A phenylalanine on one helix of the target, an importin N-terminal domain-containing protein from Mesangiospermae, is the meeting point for both chains of an antibody Fv. In the starting design, tyrosines from the light chain (LC) and a valine from the heavy chain (HC) rest against it. Every structure and outcome here is a computed prediction, so real binding may differ.

Target: MASVSKSSGGADTMMWQPQEDGVREICSLLQKQISPNSPLIWCRQQLQHFSQLPDFNNYLAYIIARAQGISVEIRQAAGLLLKNNLKSAYRLTSHSFQQYIKSEMLHSLGASNRHIRSTVGGVISVVVQQGGIVGWPELLQALVQCMDSNDLNHMEGAMDISITIT

Starting design: VH: QITLKESGPTLVKPTQTLTLTCTFSGFPLNILFVAVSWIRQPPGKALEWLASINSQDKKDNNPSLKSRLTVTKDTSKNQVVLTMTNMDPVDTATYYCARLLMTVARGRYFDVWGQGTLVTVSS VL: DIQMTQSPSSLSTSVGDRVTITCRASQGIYKYVAWYQQKPGKAPKLLIYAASNLQSGVASRFSGSGSGTDFTFTISSLQPEDVATYFCQQALVYPLTFGQGTKLEIK

Predicted structure:
Amino acid sequence: MASVSKSSGGADTMMWQPQEDGVREICSLLQKQISPNSPLIWCRQQLQHFSQLPDFNNYLAYIIARAQGISVEIRQAAGLLLKNNLKSAYRLTSHSFQQYIKSEMLHSLGASNRHIRSTVGGVISVVVQQGGIVGWPELLQALVQCMDSNDLNHMEGAMDISITIT
Amino acid sequence: QITLKESGPTLVKPTQTLTLTCTFSGFPLNILFVAVSWIRQPPGKALEWLASINSQDKKDNNPSLKSRLTVTKDTSKNQVVLTMTNMDPVDTATYYCARLLMTVARGRYFDVWGQGTLVTVSS
Amino acid sequence: DIQMTQSPSSLSTSVGDRVTITCRASQGIYKYVAWYQQKPGKAPKLLIYAASNLQSGVASRFSGSGSGTDFTFTISSLQPEDVATYFCQQALVYPLTFGQGTKLEIK
Repeated sequence: MASVSKSSGGADTMMWQPQEDGVREICSLLQKQISPNSPLIWCRQQLQHFSQLPDFNNYLAYIIARAQGISVEIRQAAGLLLKNNLKSAYRLTSHSFQQYIKSEMLHSLGASNRHIRSTVGGVISVVVQQGGIVGWPELLQALVQCMDSNDLNHMEGAMDISITIT
Repeated sequence: QITLKESGPTLVKPTQTLTLTCTFSGFPLNILFVAVSWIRQPPGKALEWLASINSQDKKDNNPSLKSRLTVTKDTSKNQVVLTMTNMDPVDTATYYCARLLMTVARGRYFDVWGQGTLVTVSS
Repeated sequence: DIQMTQSPSSLSTSVGDRVTITCRASQGIYKYVAWYQQKPGKAPKLLIYAASNLQSGVASRFSGSGSGTDFTFTISSLQPEDVATYFCQQALVYPLTFGQGTKLEIK
């Protein structure tokens, strides 16, 4: 079941999960997009076909946040595309998909790689711009916790986001 | 169980506007990866997708029919309405409504169909 | 628009025979094809989605394969109740388009 974890459950047991096929297709297109000598117009057109599907941005959030065995370059490309898509699509995204995206970005707030951390911060900033800080109380709690931690990655992530959204 | 049923006139005259209602049950139209679609089939010919509408009022119309199509919904009544203007005898077909599923892993496909209603366009 | 070309247009064969129907897309559609069965006077019924995935409640004698532009639908052992017209559908992009159909009959 592609975007649904249970086919016969009720609403409170139905959760979106990534499918391996979906992750593989998107990562392949992102790899072609960033590769030398790639037909950039063709790659953009293919990603546009996928971007019209309702769970596409959830896959991008999954890829930047959690995908194992995926290069930093592909994860960053997914995050940058997610950031750009959400500028227009966030308010059109269902509440449950918005919550998924928020959860994955909070999970990655202190990512060890600075390019991933910065890209995650960019996505968070767009979500705040579109939905307001009042609509995301978990972010404030997470930022406070990161600022109180001794983990440099978490502190830098929280500081960058706090500067951007003020 | 999931059902969809088409209702509306079975005979219209050329130039008139066709209005068809799809009444569905067994699922709410409040899930992002679900839409309700209209598809038609002229006698003995291929199916032709017409229009779809999802829970967020995103509407997609077949560009070959330009602005002849309007699709709307009333989620409180579990209804989707198709309006097609300037009917012509070539529009004679069985009109179906169907549930459209849309995901990155699966694409866009129709998992449950209504029984269809034949609409004849003649003088 | 992506055209779907189905072959053959009709097929007559015996109960127990293996049936093969093909679809060709006018451009690459990855695995995004669905197959439908339509009996006379009835609505289409989904059999297969994403090229090879069997819809719940569909008999295991039905299968599909392919990717890119070339797709195959197979009935491993034809049964009398399988007399119908079969359609493929490209499932990647709007407008969604269908093959012209394959009418399957029993000799």

That phenylalanine is target Phe50, with residues numbered sequentially along each chain rather than by an antibody scheme. Each round edits the parent sequence, meaning the best design so far.

## Round 1: HC Thr103

Would the HC threonine 103 to isoleucine variant bind the target better or worse than the parent sequence? Far worse, the model predicts. Thr103, in CDR-H3, only grazes target Leu53 and Asp55, and the variant cannot be placed reliably. Such light contacts do not explain the loss.

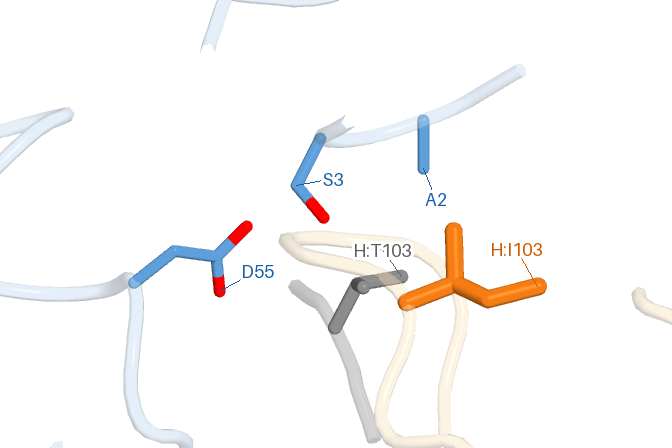
HC threonine 103 to isoleucine, overlaid on the parent pose, with the old side chain gray, the new one orange, and target Ala2, Ser3 and Asp55 blue. Here and below, any dashes link polar atoms that lie close in one sampled model; the text follows the consensus of the predictions, so the two can differ.

## Round 2: LC Tyr30

Should we expect LC tyrosine 30 to asparagine to boost binding? No, expect a steep decline. This CDR-L1 tyrosine hydrogen-bonds to target Gln46 and lies against target Phe50. The variant's pose is uncertain, but asparagine is probably too short to do both jobs.

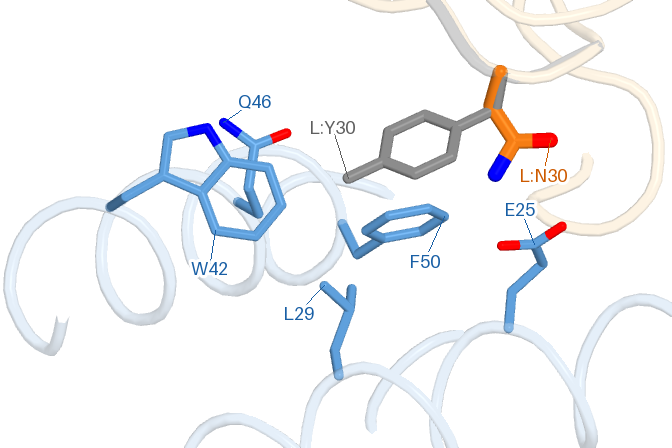
LC tyrosine 30 to asparagine, overlaid on the parent pose, with target Trp42, Gln46 and Phe50.

## Round 3: LC Leu92

Does LC leucine 92 to valine help or harm? It harms predicted binding badly. Leu92, in CDR-L3, leans on target His49, while the variant has no dependable pose. The shorter valine may fail to reach the histidine ring.

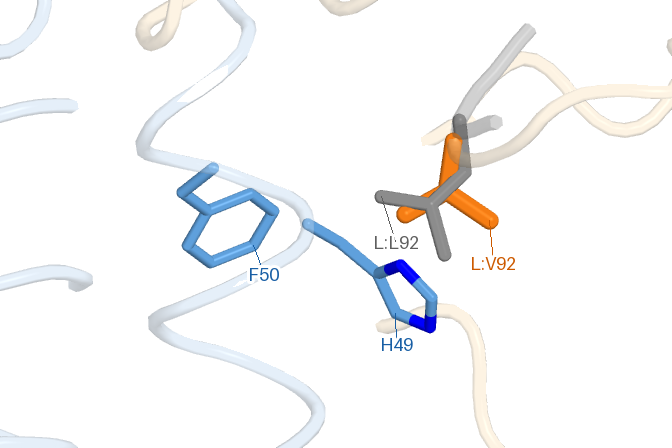
LC leucine 92 to valine, with target His49 and Phe50.

## Round 4: HC Arg106

What happens to binding with HC arginine 106 to leucine? It is predicted to fall sharply. Arg106, in CDR-H3, just brushes target Gln19, yet swapping its charged side chain for a hydrophobic one leaves the complex uncertain. The contacts offer no clear reason.

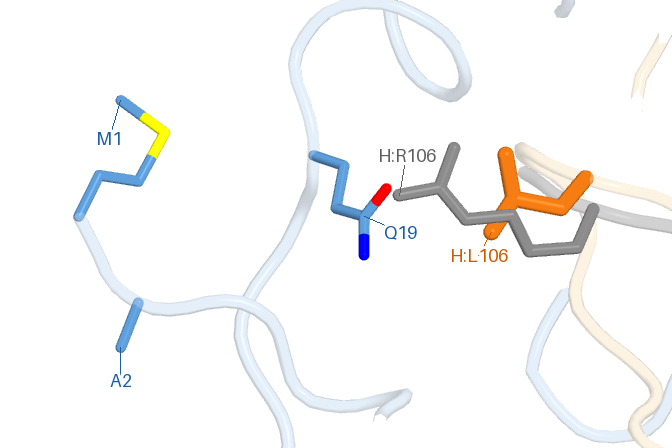
HC arginine 106 to leucine, with target Met1, Ala2 and Gln19.

## Round 5: LC Val93

What's the verdict on LC valine 93 to histidine? Unfavorable: much weaker predicted binding. Val93 sits against target His49, and the variant yields no trustworthy pose. A larger, more polar ring may fit poorly where the compact valine sits.

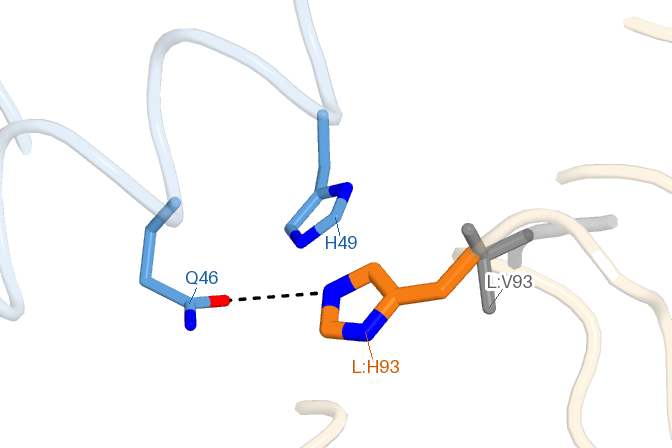
LC valine 93 to histidine, with target Gln46 and His49.

## Round 6: LC Leu92

Would the LC leucine 92 to phenylalanine variant bind the target better or worse than the parent sequence? Far better, by prediction. Where leucine meets only target His49, phenylalanine also reaches target Phe50. Its broad, flat ring plausibly suits these neighboring rings on the helix. The edit joins the parent sequence.

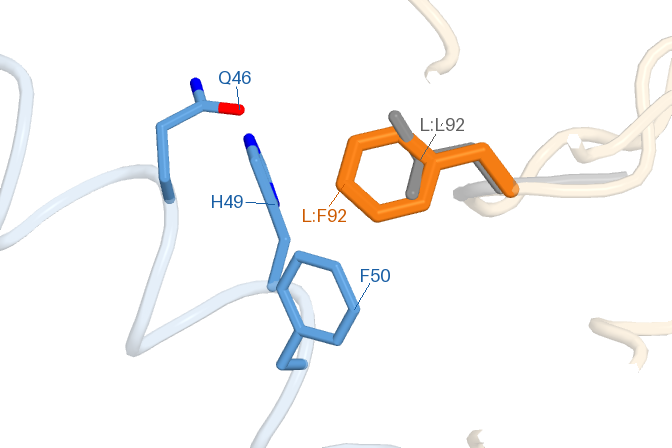
LC leucine 92 to phenylalanine, with target Gln46, His49 and Phe50.

## Round 7: HC Gly107

Should we expect a boost from HC glycine 107 to methionine? No, expect a large drop in binding. Gly107 skims target Leu53, whereas methionine finds no lasting contact and the antibody docks differently. CDR-H3 may need glycine's small size or backbone freedom here.

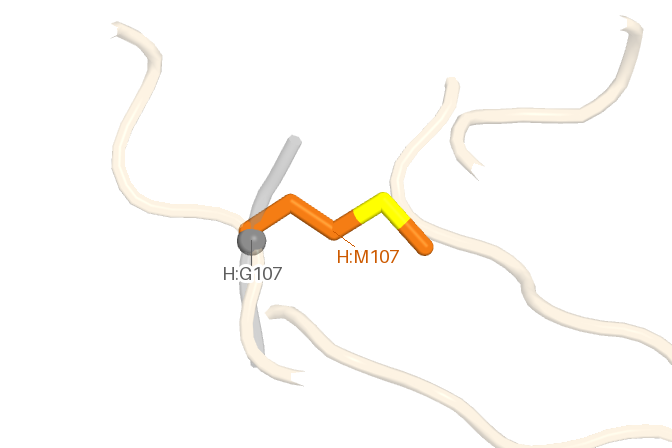
HC glycine 107 to methionine, with the old binder overlaid on the new pose and no target residue near enough to draw.

## Round 8: HC Ile31

Does HC isoleucine 31 to phenylalanine help or harm binding? Neither, really, in the model. With the current parent sequence, neither residue at this CDR-H1 position engages the target consistently. HC Arg108 loses a hydrogen bond to the backbone of target Gln52, at no evident cost. Isoleucine stays.

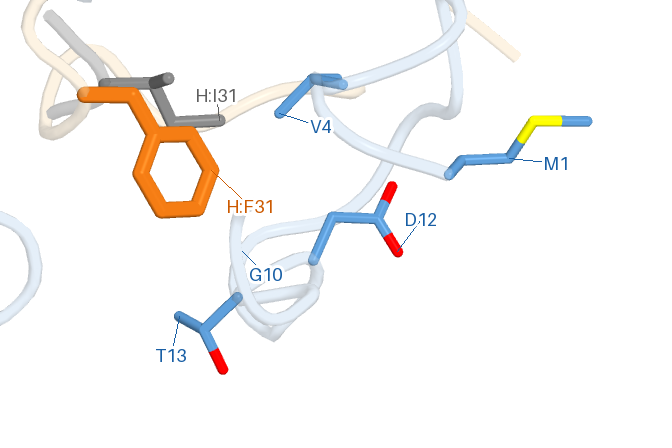
HC isoleucine 31 to phenylalanine, with target Val4, Asp12 and Thr13.

## Round 9: HC Phe33

What happens to binding with HC phenylalanine 33 to glutamate? It is expected to go up. Phe33 contacts target Val4, Trp16, Asp55 and Phe97, while glutamate keeps only Phe97. The hydrogen bond from HC Arg108 to target Gln52 also disappears. Lost contacts do not explain a gain, though the bulky ring may have been an awkward fit. Glutamate is carried forward.

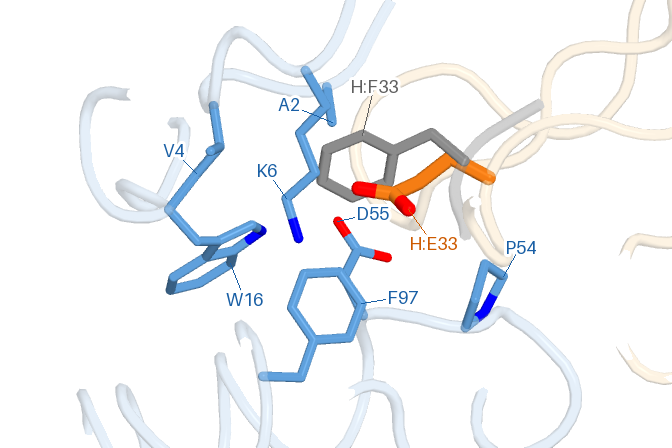
HC phenylalanine 33 to glutamate, with target Val4, Trp16, Asp55 and Phe97.

## Round 10: HC Glu33

What's the verdict on HC glutamate 33 to valine? Indifferent: no real change in predicted binding. Valine keeps target Phe97 and adds target Pro54, and HC Arg108 regains its bond to the target backbone. This suggests that glutamate's advantage comes from removing phenylalanine rather than adding charge. Glu33 remains.

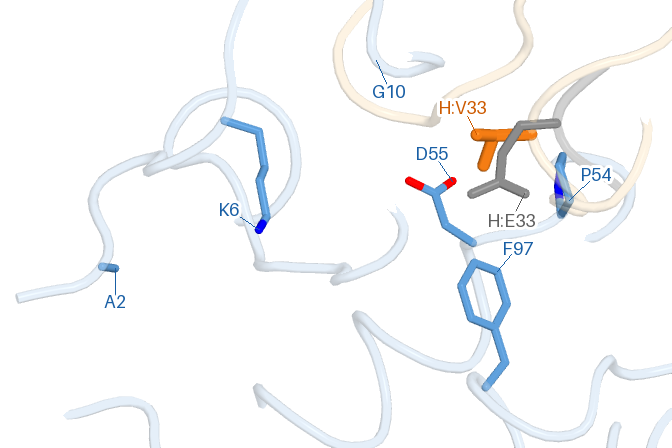
HC glutamate 33 to valine, with target Pro54, Asp55 and Phe97.

## Round 11: HC Ala105

Would the HC alanine 105 to tyrosine variant bind better or worse than the parent sequence? Worse, the model predicts. Both residues rest on target Gln19, in a loop. The large ring gains no new partner and may be harder to accommodate than a methyl group.

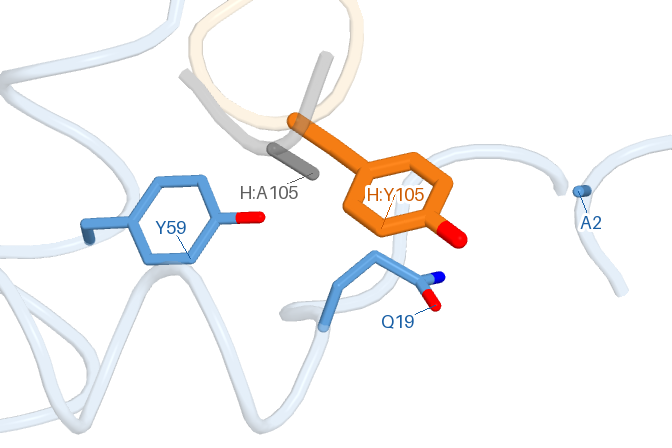
HC alanine 105 to tyrosine, with target Ala2, Gln19 and Tyr59.

## Round 12: LC Tyr30

Should we expect LC tyrosine 30 to leucine to boost binding? No, expect a decline. Leucine still meets target Phe50 but loses both the packing and the hydrogen bond with target Gln46. Taken with the asparagine result, this suggests the site favors a ring together with a far-reaching hydroxyl.

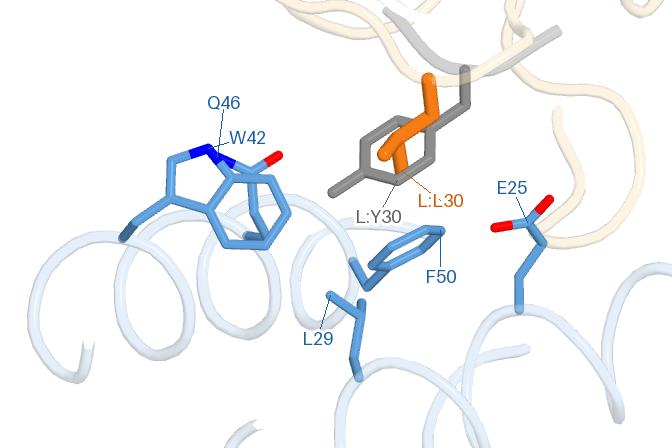
LC tyrosine 30 to leucine, with target Trp42, Gln46 and Phe50.

## Round 13: HC Arg108

Does HC arginine 108 to asparagine help or harm? Neither, as far as predicted binding goes. Arginine lies along target Leu53, which the shorter asparagine hardly reaches, and HC Glu33 ends up near the similarly negative target Asp55. These changes seem tolerated, but arginine stays.

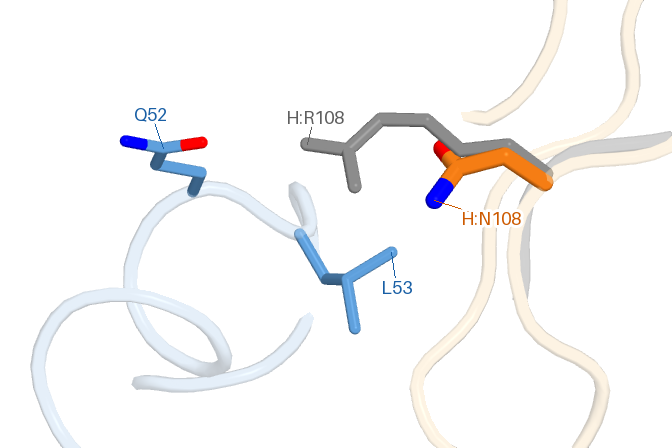
HC arginine 108 to asparagine, with target Gln52 and Leu53.

## Round 14: HC Arg106

What happens to binding with HC arginine 106 to threonine? In the model, it stays put. Arginine now only grazes target Ala2, while threonine makes no persistent contact and the pose moves. Positive charge thus looks dispensable, and leucine's earlier trouble may reflect its hydrophobicity or the different parent sequence. Arginine is kept.

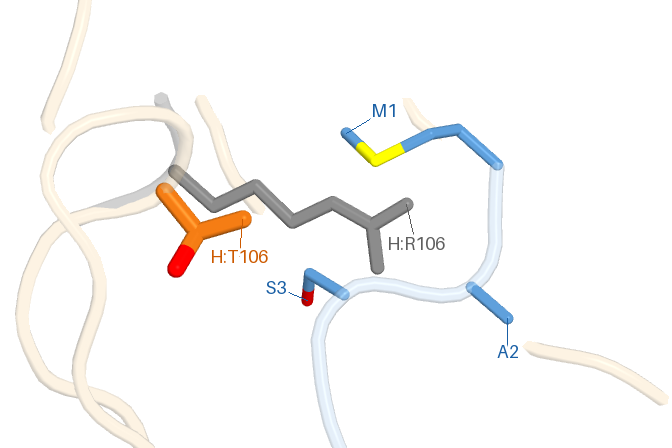
HC arginine 106 to threonine, with target Met1, Ala2 and Ser3.

## Round 15: LC Phe92

What's the verdict on LC phenylalanine 92 to tryptophan? Indifferent: computed binding is about the same. Both side chains cover target His49 and Phe50, so phenylalanine apparently supplies enough aromatic surface already. It keeps its place.

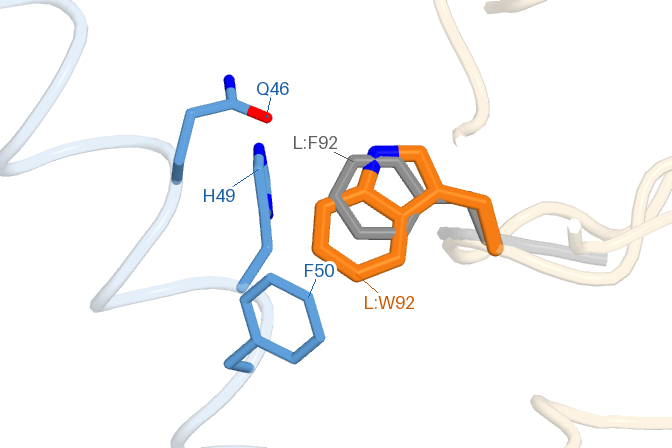
LC phenylalanine 92 to tryptophan, with target Gln46, His49 and Phe50.

## Round 16: HC Leu32

Would the HC leucine 32 to proline variant bind the target better or worse than the parent sequence? Better, the model predicts. In the parent sequence, leucine touches target Pro54, while proline meets target Ser94 and Phe97 in a shifted pose. HC Gln56 also reaches target Ser94, and HC Arg108 recovers its hydrogen bond to the backbone of target Gln52.

Proline restricts the backbone and may hold CDR-H1 in a helpful shape, even though HC Glu33 now sits near the like charge of target Asp55. The edit is kept.

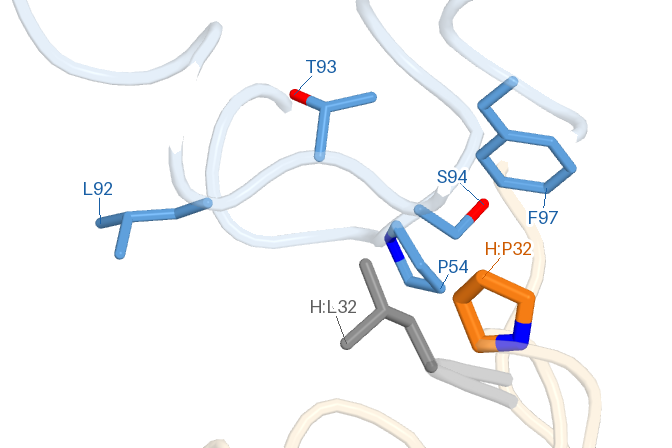
HC leucine 32 to proline, with target Pro54, Ser94 and Phe97.

## What this target wants

The top-ranked design combines LC leucine 92 to phenylalanine, HC phenylalanine 33 to glutamate and HC leucine 32 to proline. It has a confidently modelled interface and is predicted to bind far better than the starting design.

Final design: VH: QITLKESGPTLVKPTQTLTLTCTFSGFPLNIPEVAVSWIRQPPGKALEWLASINSQDKKDNNPSLKSRLTVTKDTSKNQVVLTMTNMDPVDTATYYCARLLMTVARGRYFDVWGQGTLVTVSS VL: DIQMTQSPSSLSTSVGDRVTITCRASQGIYKYVAWYQQKPGKAPKLLIYAASNLQSGVASRFSGSGSGTDFTFTISSLQPEDVATYFCQQAFVYPLTFGQGTKLEIK

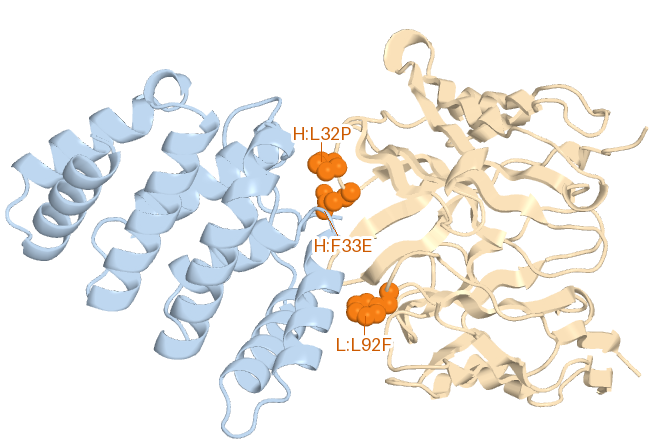
The final complex, with the target pale blue, the binder pale orange and side chains that differ from the start as orange spheres.

The predictions favor aromatic residues against the target helix bearing Gln46, His49 and Phe50: tyrosine at LC 30 and phenylalanine or tryptophan at LC 92. Next door, LC 93 prefers compact valine to histidine. LC Tyr32 also meets target Phe50, and LC Lys31 forms a salt bridge with target Asp21, though neither is varied here.

HC Val104, also unvaried, appears to anchor CDR-H3. It nestles among target Gly22, Ile26, Phe50, Leu53, Phe56 and Tyr59, with its backbone hydrogen-bonded to target Asp55. Around it, the predictions favor keeping HC Thr103 and the small HC Ala105 and Gly107, while HC 106 and 108 tolerate the polar replacements tried. Near target Phe97, they favor proline at HC 32 and glutamate or valine over phenylalanine at HC 33.

By the same predictions, the things to avoid are smaller, nonaromatic side chains at LC 30 and 92, added bulk at HC 103, 105 and 107, and leucine at HC 106.